# Mutating an antibody Fv against a bacterial ArsR-family transcriptional regulator

Target, an ArsR-family DNA-binding transcriptional regulator: MKTALGALGALSHESRLAAFRQLVQAGPDGMSVGELREKLELPPATLTAHLNVLRGASLVHDQREGRVIRVRANYLQMNALLAYLTENCCAGVETCTPAAACTPRPKGARR

Starting antibody Fv, with each chain numbered sequentially: VH: QVQLVQSGGEVKKPGASVKVSCKASGYNITKSSISWVRQAPGQGLEWMGWIDASIDQIKYAQKVQGRVSMTIDTHTSTANMELRSLRSDDTAVYYCAKDTELDEDTSEFDGIDVWGQGTTVTVSS VL: DVVMTQSPLSLPVTLGQPASISCRSSQSLVDDDGDNYVSWFQQRPGQSPRRLIYKGSERDSGVPDRFSGSGSGTDFTLKISRVEAEDVGVYYCMQDHTSELTFGGGTKVEIK

All structures and binding effects described here are computed, and none has been tested experimentally.

## 1. Heavy-chain I55T/D99T

Heavy-chain I55 in CDR-H2 rests against target D62, Q63, R64 and I69, while heavy-chain D99 in CDR-H3 forms a salt bridge with R64. The way I see it, I55T/D99T is a predicted loss for binding.

The mutant cannot be placed reliably on the target. Threonine offers less hydrophobic surface than isoleucine and lacks aspartate's charge, so either mutation could be responsible.

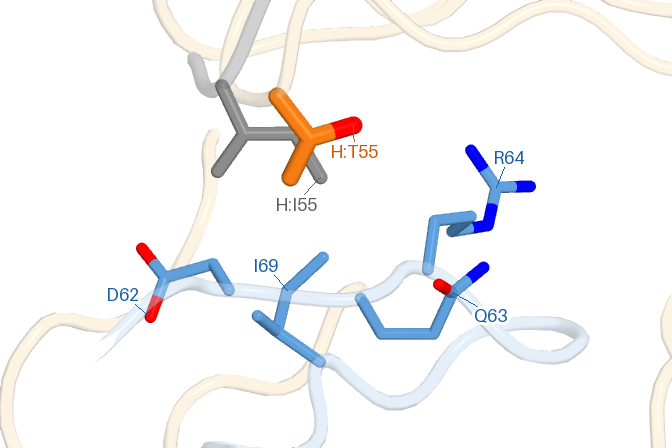
Heavy-chain I55T beside target D62, Q63, R64 and I69, with the old side chain gray, the new one orange and target residues blue. In every panel, a dashed line is a polar contact in that particular model; the description keeps to bonds found in a majority of the models.

## 2. Heavy-chain D52P

Heavy-chain D52 in CDR-H2 lies against target R64 and forms another salt bridge with it. Introducing D52P sharply lowers the predicted affinity.

No dependable bound structure emerges. Proline removes the negative charge and may also distort the loop.

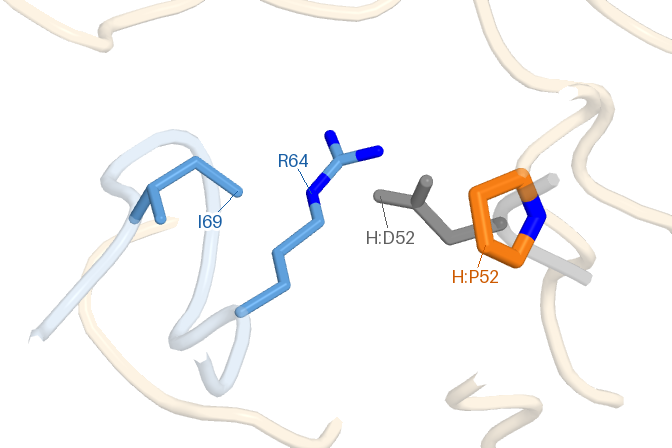
Heavy-chain D52P with target R64 and I69.

## 3. Heavy-chain D52V

Valine now replaces the same acidic partner of target R64. The predicted change in binding for D52V is a decrease.

Valine only grazes R64. Heavy-chain Q57 also loses hydrogen bonds to target D62 and Q63, and heavy-chain D105 leaves target P44. A nonpolar group of similar size apparently cannot replace the charge pair.

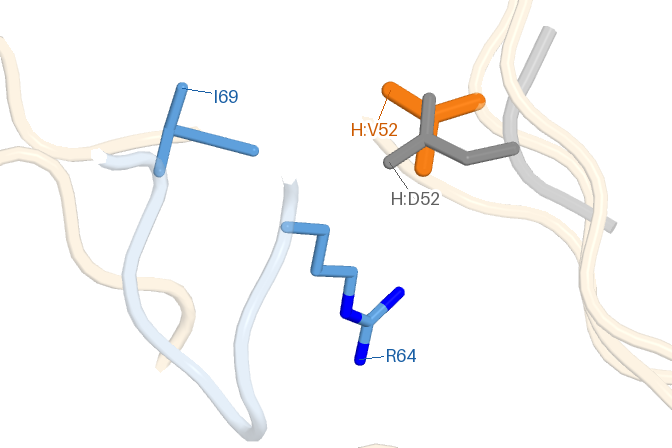
Heavy-chain D52V with target R64 and I69.

## 4. Heavy-chain D52G/light-chain Y37W

This mutant removes the heavy-chain D52 side chain from target R64 and enlarges light-chain Y37, a CDR-L1 residue touching target R67 and V68. Given D52G/Y37W, the antibody is expected to bind much worse.

Its placement becomes uncertain. Losing the salt bridge probably contributes, though glycine's flexibility or tryptophan's bulk could add to the cost.

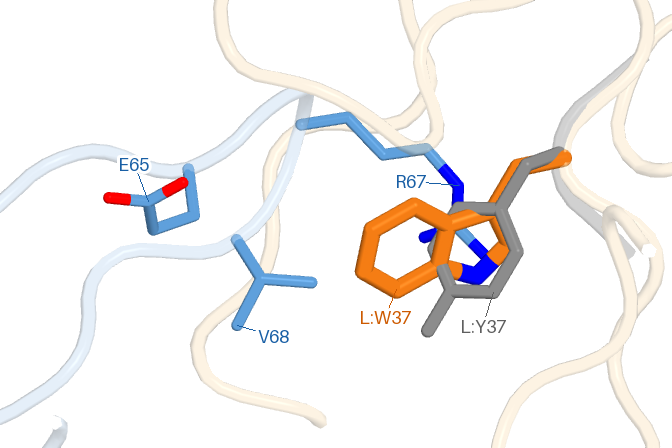
Light-chain Y37W, laid onto the parent's pose, with target E65, R67 and V68.

## 5. Light-chain S99A

Light-chain S99 in CDR-L3 only brushes target R64, E65 and G66. As I read the prediction, S99A is a non-event for binding.

Alanine makes the same glancing contacts, suggesting that the hydroxyl contributes little. The parent sequence stays unchanged.

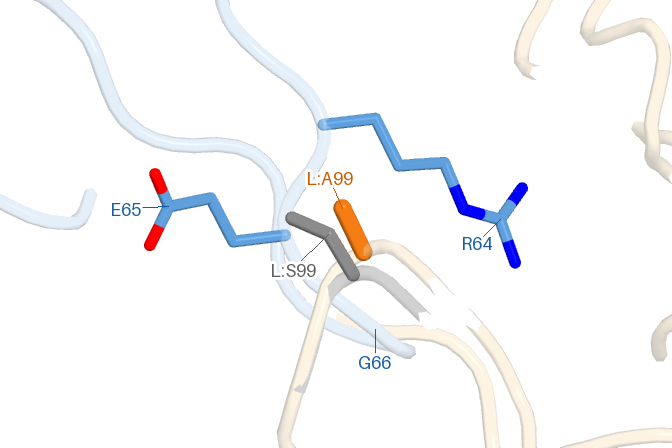
Light-chain S99A with target R64, E65 and G66.

## 6. Heavy-chain F109H

Heavy-chain F109 in CDR-H3 nestles against target R64, R67 and I69, and its backbone hydrogen-bonds to R67. Introducing F109H lowers the computed affinity.

The model finds no convincing binding arrangement. Histidine's smaller, more polar ring may cover the arginine side chains less well.

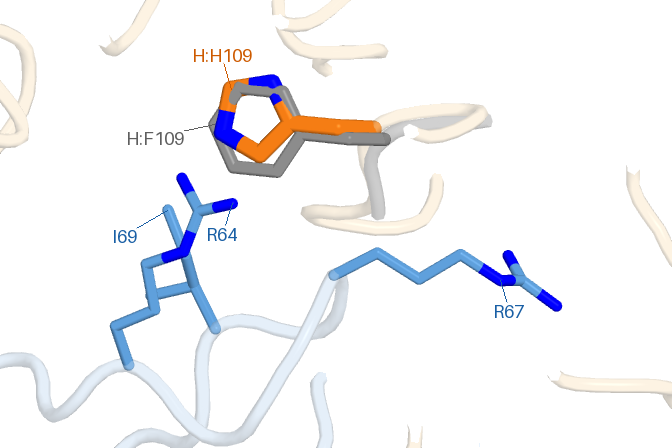
Heavy-chain F109H with target R64, R67 and I69.

## 7. Heavy-chain S107Q

Heavy-chain S107 in CDR-H3 touches target V33 and I69 and shares a backbone hydrogen bond with I69. For S107Q, the prediction is an increase in binding, and this mutant becomes the parent sequence.

Glutamine gives up I69 but keeps V33, meets target T48 and hydrogen-bonds to target R55. Its length and polar tip probably let it reach this helical surface. Nearby, heavy-chain D105 gains contacts with target A45 and T48, and heavy-chain T106 with target P44. These gains seem to outweigh some contacts lost by heavy-chain I55 and Q57.

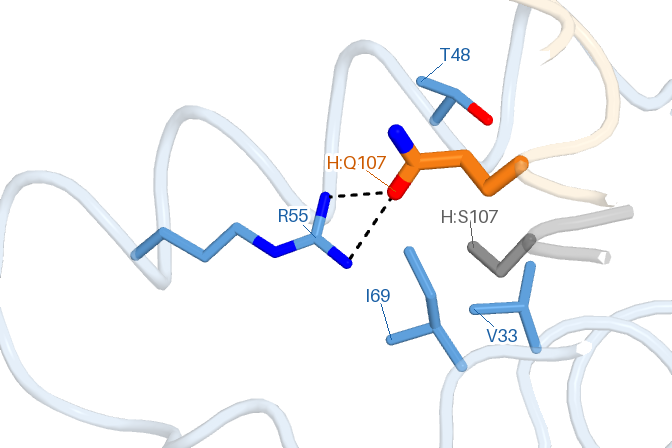
Heavy-chain S107Q with target V33, T48, R55 and I69.

## 8. Light-chain D33N

Light-chain D33 in CDR-L1 sits near target E38, another negative charge. If the antibody is given D33N, it is predicted to bind far worse.

Asparagine makes no lasting target contact. Heavy-chain T106 leaves target P44, while heavy-chain Q57 regains its hydrogen bond to target Q63. Removing a repulsion would ordinarily help, and the contacts do not explain so large a loss.

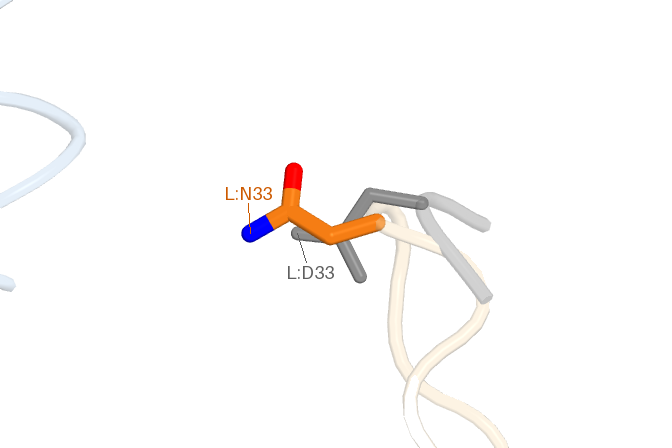
Light-chain D33N, with the parent laid onto the mutant's pose and no target residue near enough to draw.

## 9. Heavy-chain E104P/F109Y

In CDR-H3 of the parent sequence, heavy-chain E104 skims target T48, while heavy-chain F109 lies against target R64 and R67. To my eye, E104P/F109Y is a predicted gain for binding, and both mutations join the parent sequence.

Both new residues keep those contacts, including the backbone hydrogen bonds to R67, and heavy-chain Q57 stops packing against target Q63. The contacts therefore offer no clear explanation. Proline may stiffen the loop and tyrosine may suit its polar surroundings, but neither can be credited alone.

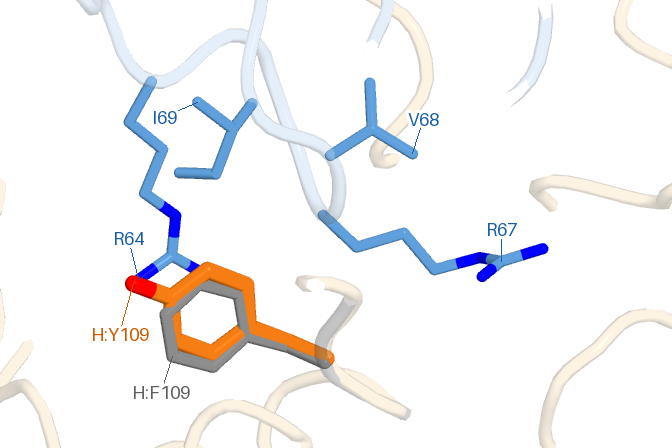
Heavy-chain F109Y with target R64, R67, V68 and I69.

## 10. Heavy-chain D52E

This mutation lengthens heavy-chain D52, the salt-bridge partner of target R64, while preserving its charge. Introducing D52E reduces the modeled affinity.

The salt bridge survives, and heavy-chain Q57 again rests against target Q63. Charge alone thus seems insufficient, perhaps because the shorter aspartate meets R64 with less strain.

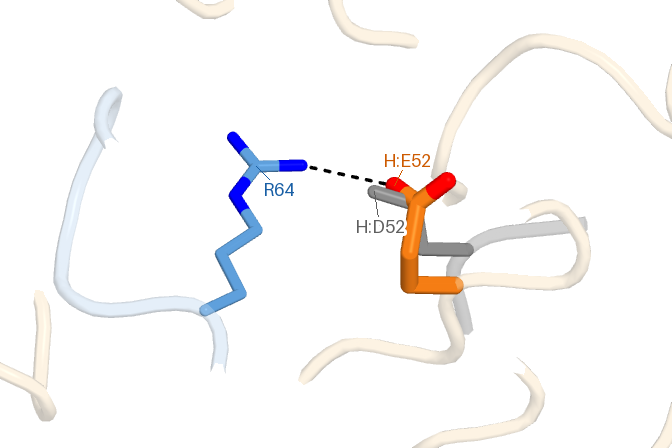
Heavy-chain D52E with target R64.

## 11. Heavy-chain Y109L

Heavy-chain Y109 sits against target R64 and R67, with its backbone hydrogen-bonded to R67. The computed change in binding for Y109L is a large decrease.

The mutant has no well-defined position on the target. Together with the histidine result, this suggests that the site prefers a broad, six-membered aromatic ring.

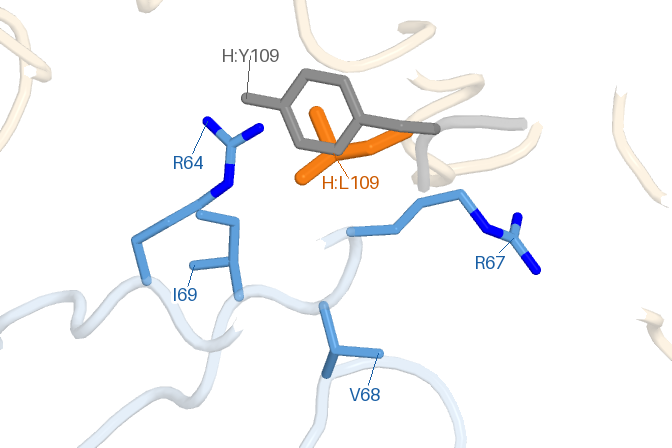
Heavy-chain Y109L with target R64, R67, V68 and I69.

## 12. Heavy-chain Q107V

Heavy-chain Q107 contacts target V33 and T48 and hydrogen-bonds to target R55. With Q107V, the antibody is expected to bind much more weakly.

Valine returns to serine's contacts with target V33 and I69. The R55 bond disappears, as do the contacts of heavy-chain D105 and T106 with target P44, A45 and T48. New contacts elsewhere apparently fail to compensate, which supports the value of a long, polar side chain here.

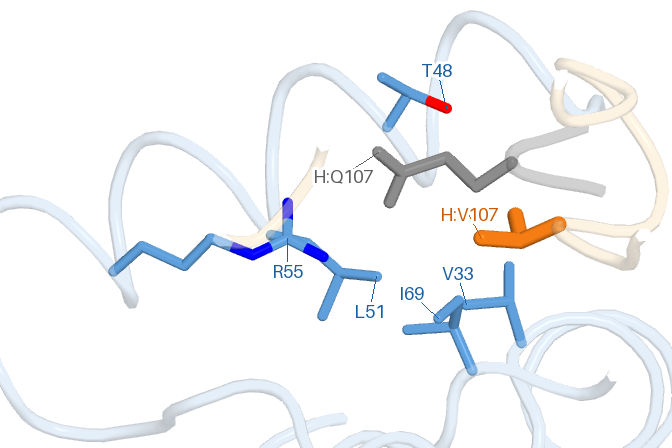
Heavy-chain Q107V with target V33, T48, L51, R55 and I69.

## 13. Heavy-chain D99N/light-chain N36S

Heavy-chain D99 pairs with the charge of target R64, and light-chain N36 in CDR-L1 hydrogen-bonds to target R67 through its backbone. I read D99N/N36S as a predicted loss for binding.

Serine keeps the backbone bond, but the neutral asparagine hardly reaches R64, and heavy-chain D105 and T106 rearrange their contacts. The lost salt bridge is the likelier cause, although this pair does not isolate it.

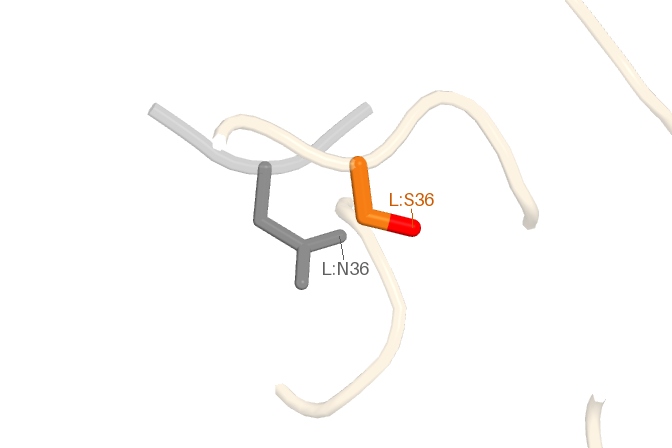
Light-chain N36S, with no target residue near enough to draw.

## 14. Light-chain N36V/S99R

Light-chain N36 offers its backbone to target R67, while light-chain S99 lightly touches target E65 and G66. Introducing N36V/S99R keeps the predicted affinity about the same, and neither mutation is carried forward.

Valine preserves the backbone bond, and arginine lies against target Q63 and hydrogen-bonds to it. The cost of ordering a flexible arginine may offset that gain, or the mutations may cancel.

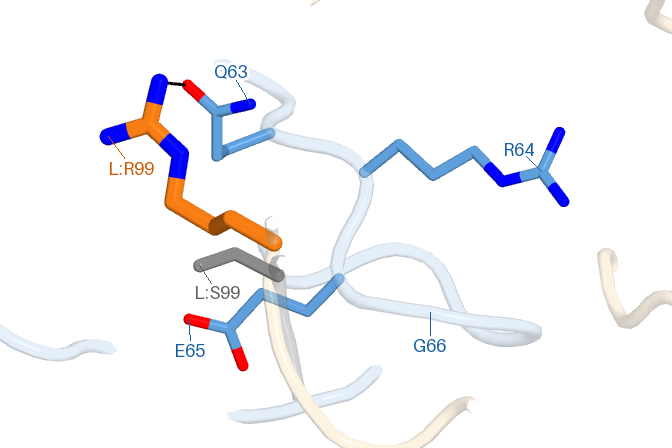
Light-chain S99R with target Q63, R64, E65 and G66.

## 15. Light-chain N36G

Glycine removes the side chain of light-chain N36, whose backbone engages target R67. Given N36G, the antibody is expected to bind much as before, so the parent sequence stands.

The backbone bond persists, and heavy-chain Q57 gains a hydrogen bond to target Q63. The side chain at light-chain position 36 probably matters little because the main chain makes the contact.

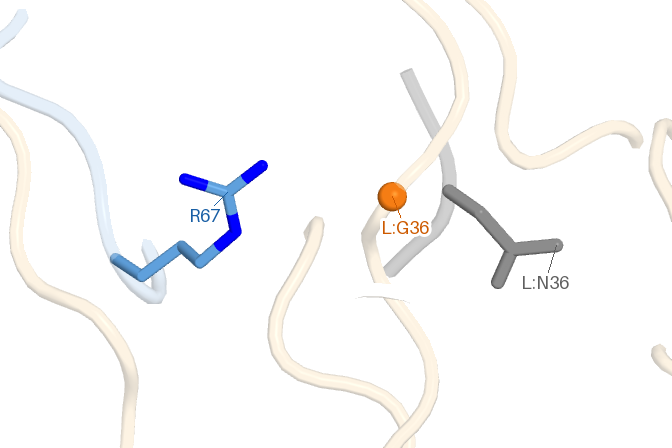
Light-chain N36G with target R67.

## The resulting design and what this target wants

The best design carries heavy-chain E104P/S107Q/F109Y: VH: QVQLVQSGGEVKKPGASVKVSCKASGYNITKSSISWVRQAPGQGLEWMGWIDASIDQIKYAQKVQGRVSMTIDTHTSTANMELRSLRSDDTAVYYCAKDTELDPDTQEYDGIDVWGQGTTVTVSS VL: DVVMTQSPLSLPVTLGQPASISCRSSQSLVDDDGDNYVSWFQQRPGQSPRRLIYKGSERDSGVPDRFSGSGSGTDFTLKISRVEAEDVGVYYCMQDHTSELTFGGGTKVEIK

It is predicted to bind far better than the starting antibody, with moderate confidence in the modeled interface.

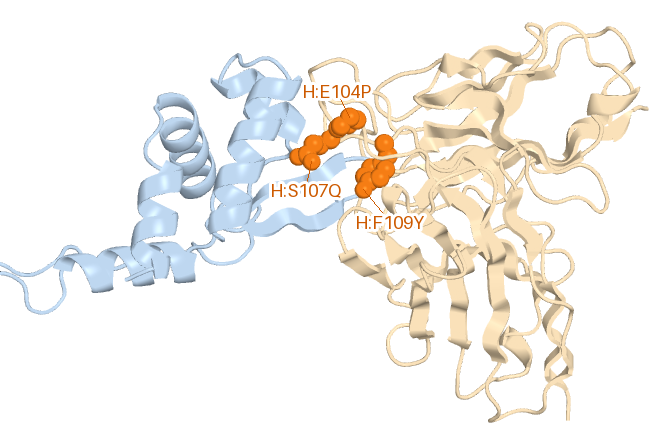
The final complex, with the target pale blue, the antibody pale orange and the side chains of heavy-chain E104P/S107Q/F109Y as orange spheres.

The predictions favor a binder built around target R64 and R67. R64 pairs with aspartates at heavy-chain positions 52 and 99, while R67 pairs with heavy-chain E108 and light-chain D96. Both arginines rest against heavy-chain position 109, where tyrosine or phenylalanine is preferred. Glutamine at heavy-chain position 107 extends the interface to target R55, and proline at heavy-chain 104 is favored in combination with Y109.

Light-chain positions 36 and 99 appear tolerant. The predictions argue against neutralizing the acids around target R64, lengthening heavy-chain D52, shortening heavy-chain Q107, or placing histidine or leucine at heavy-chain 109. They also favor keeping light-chain D33, despite its like-charged neighbor on the target.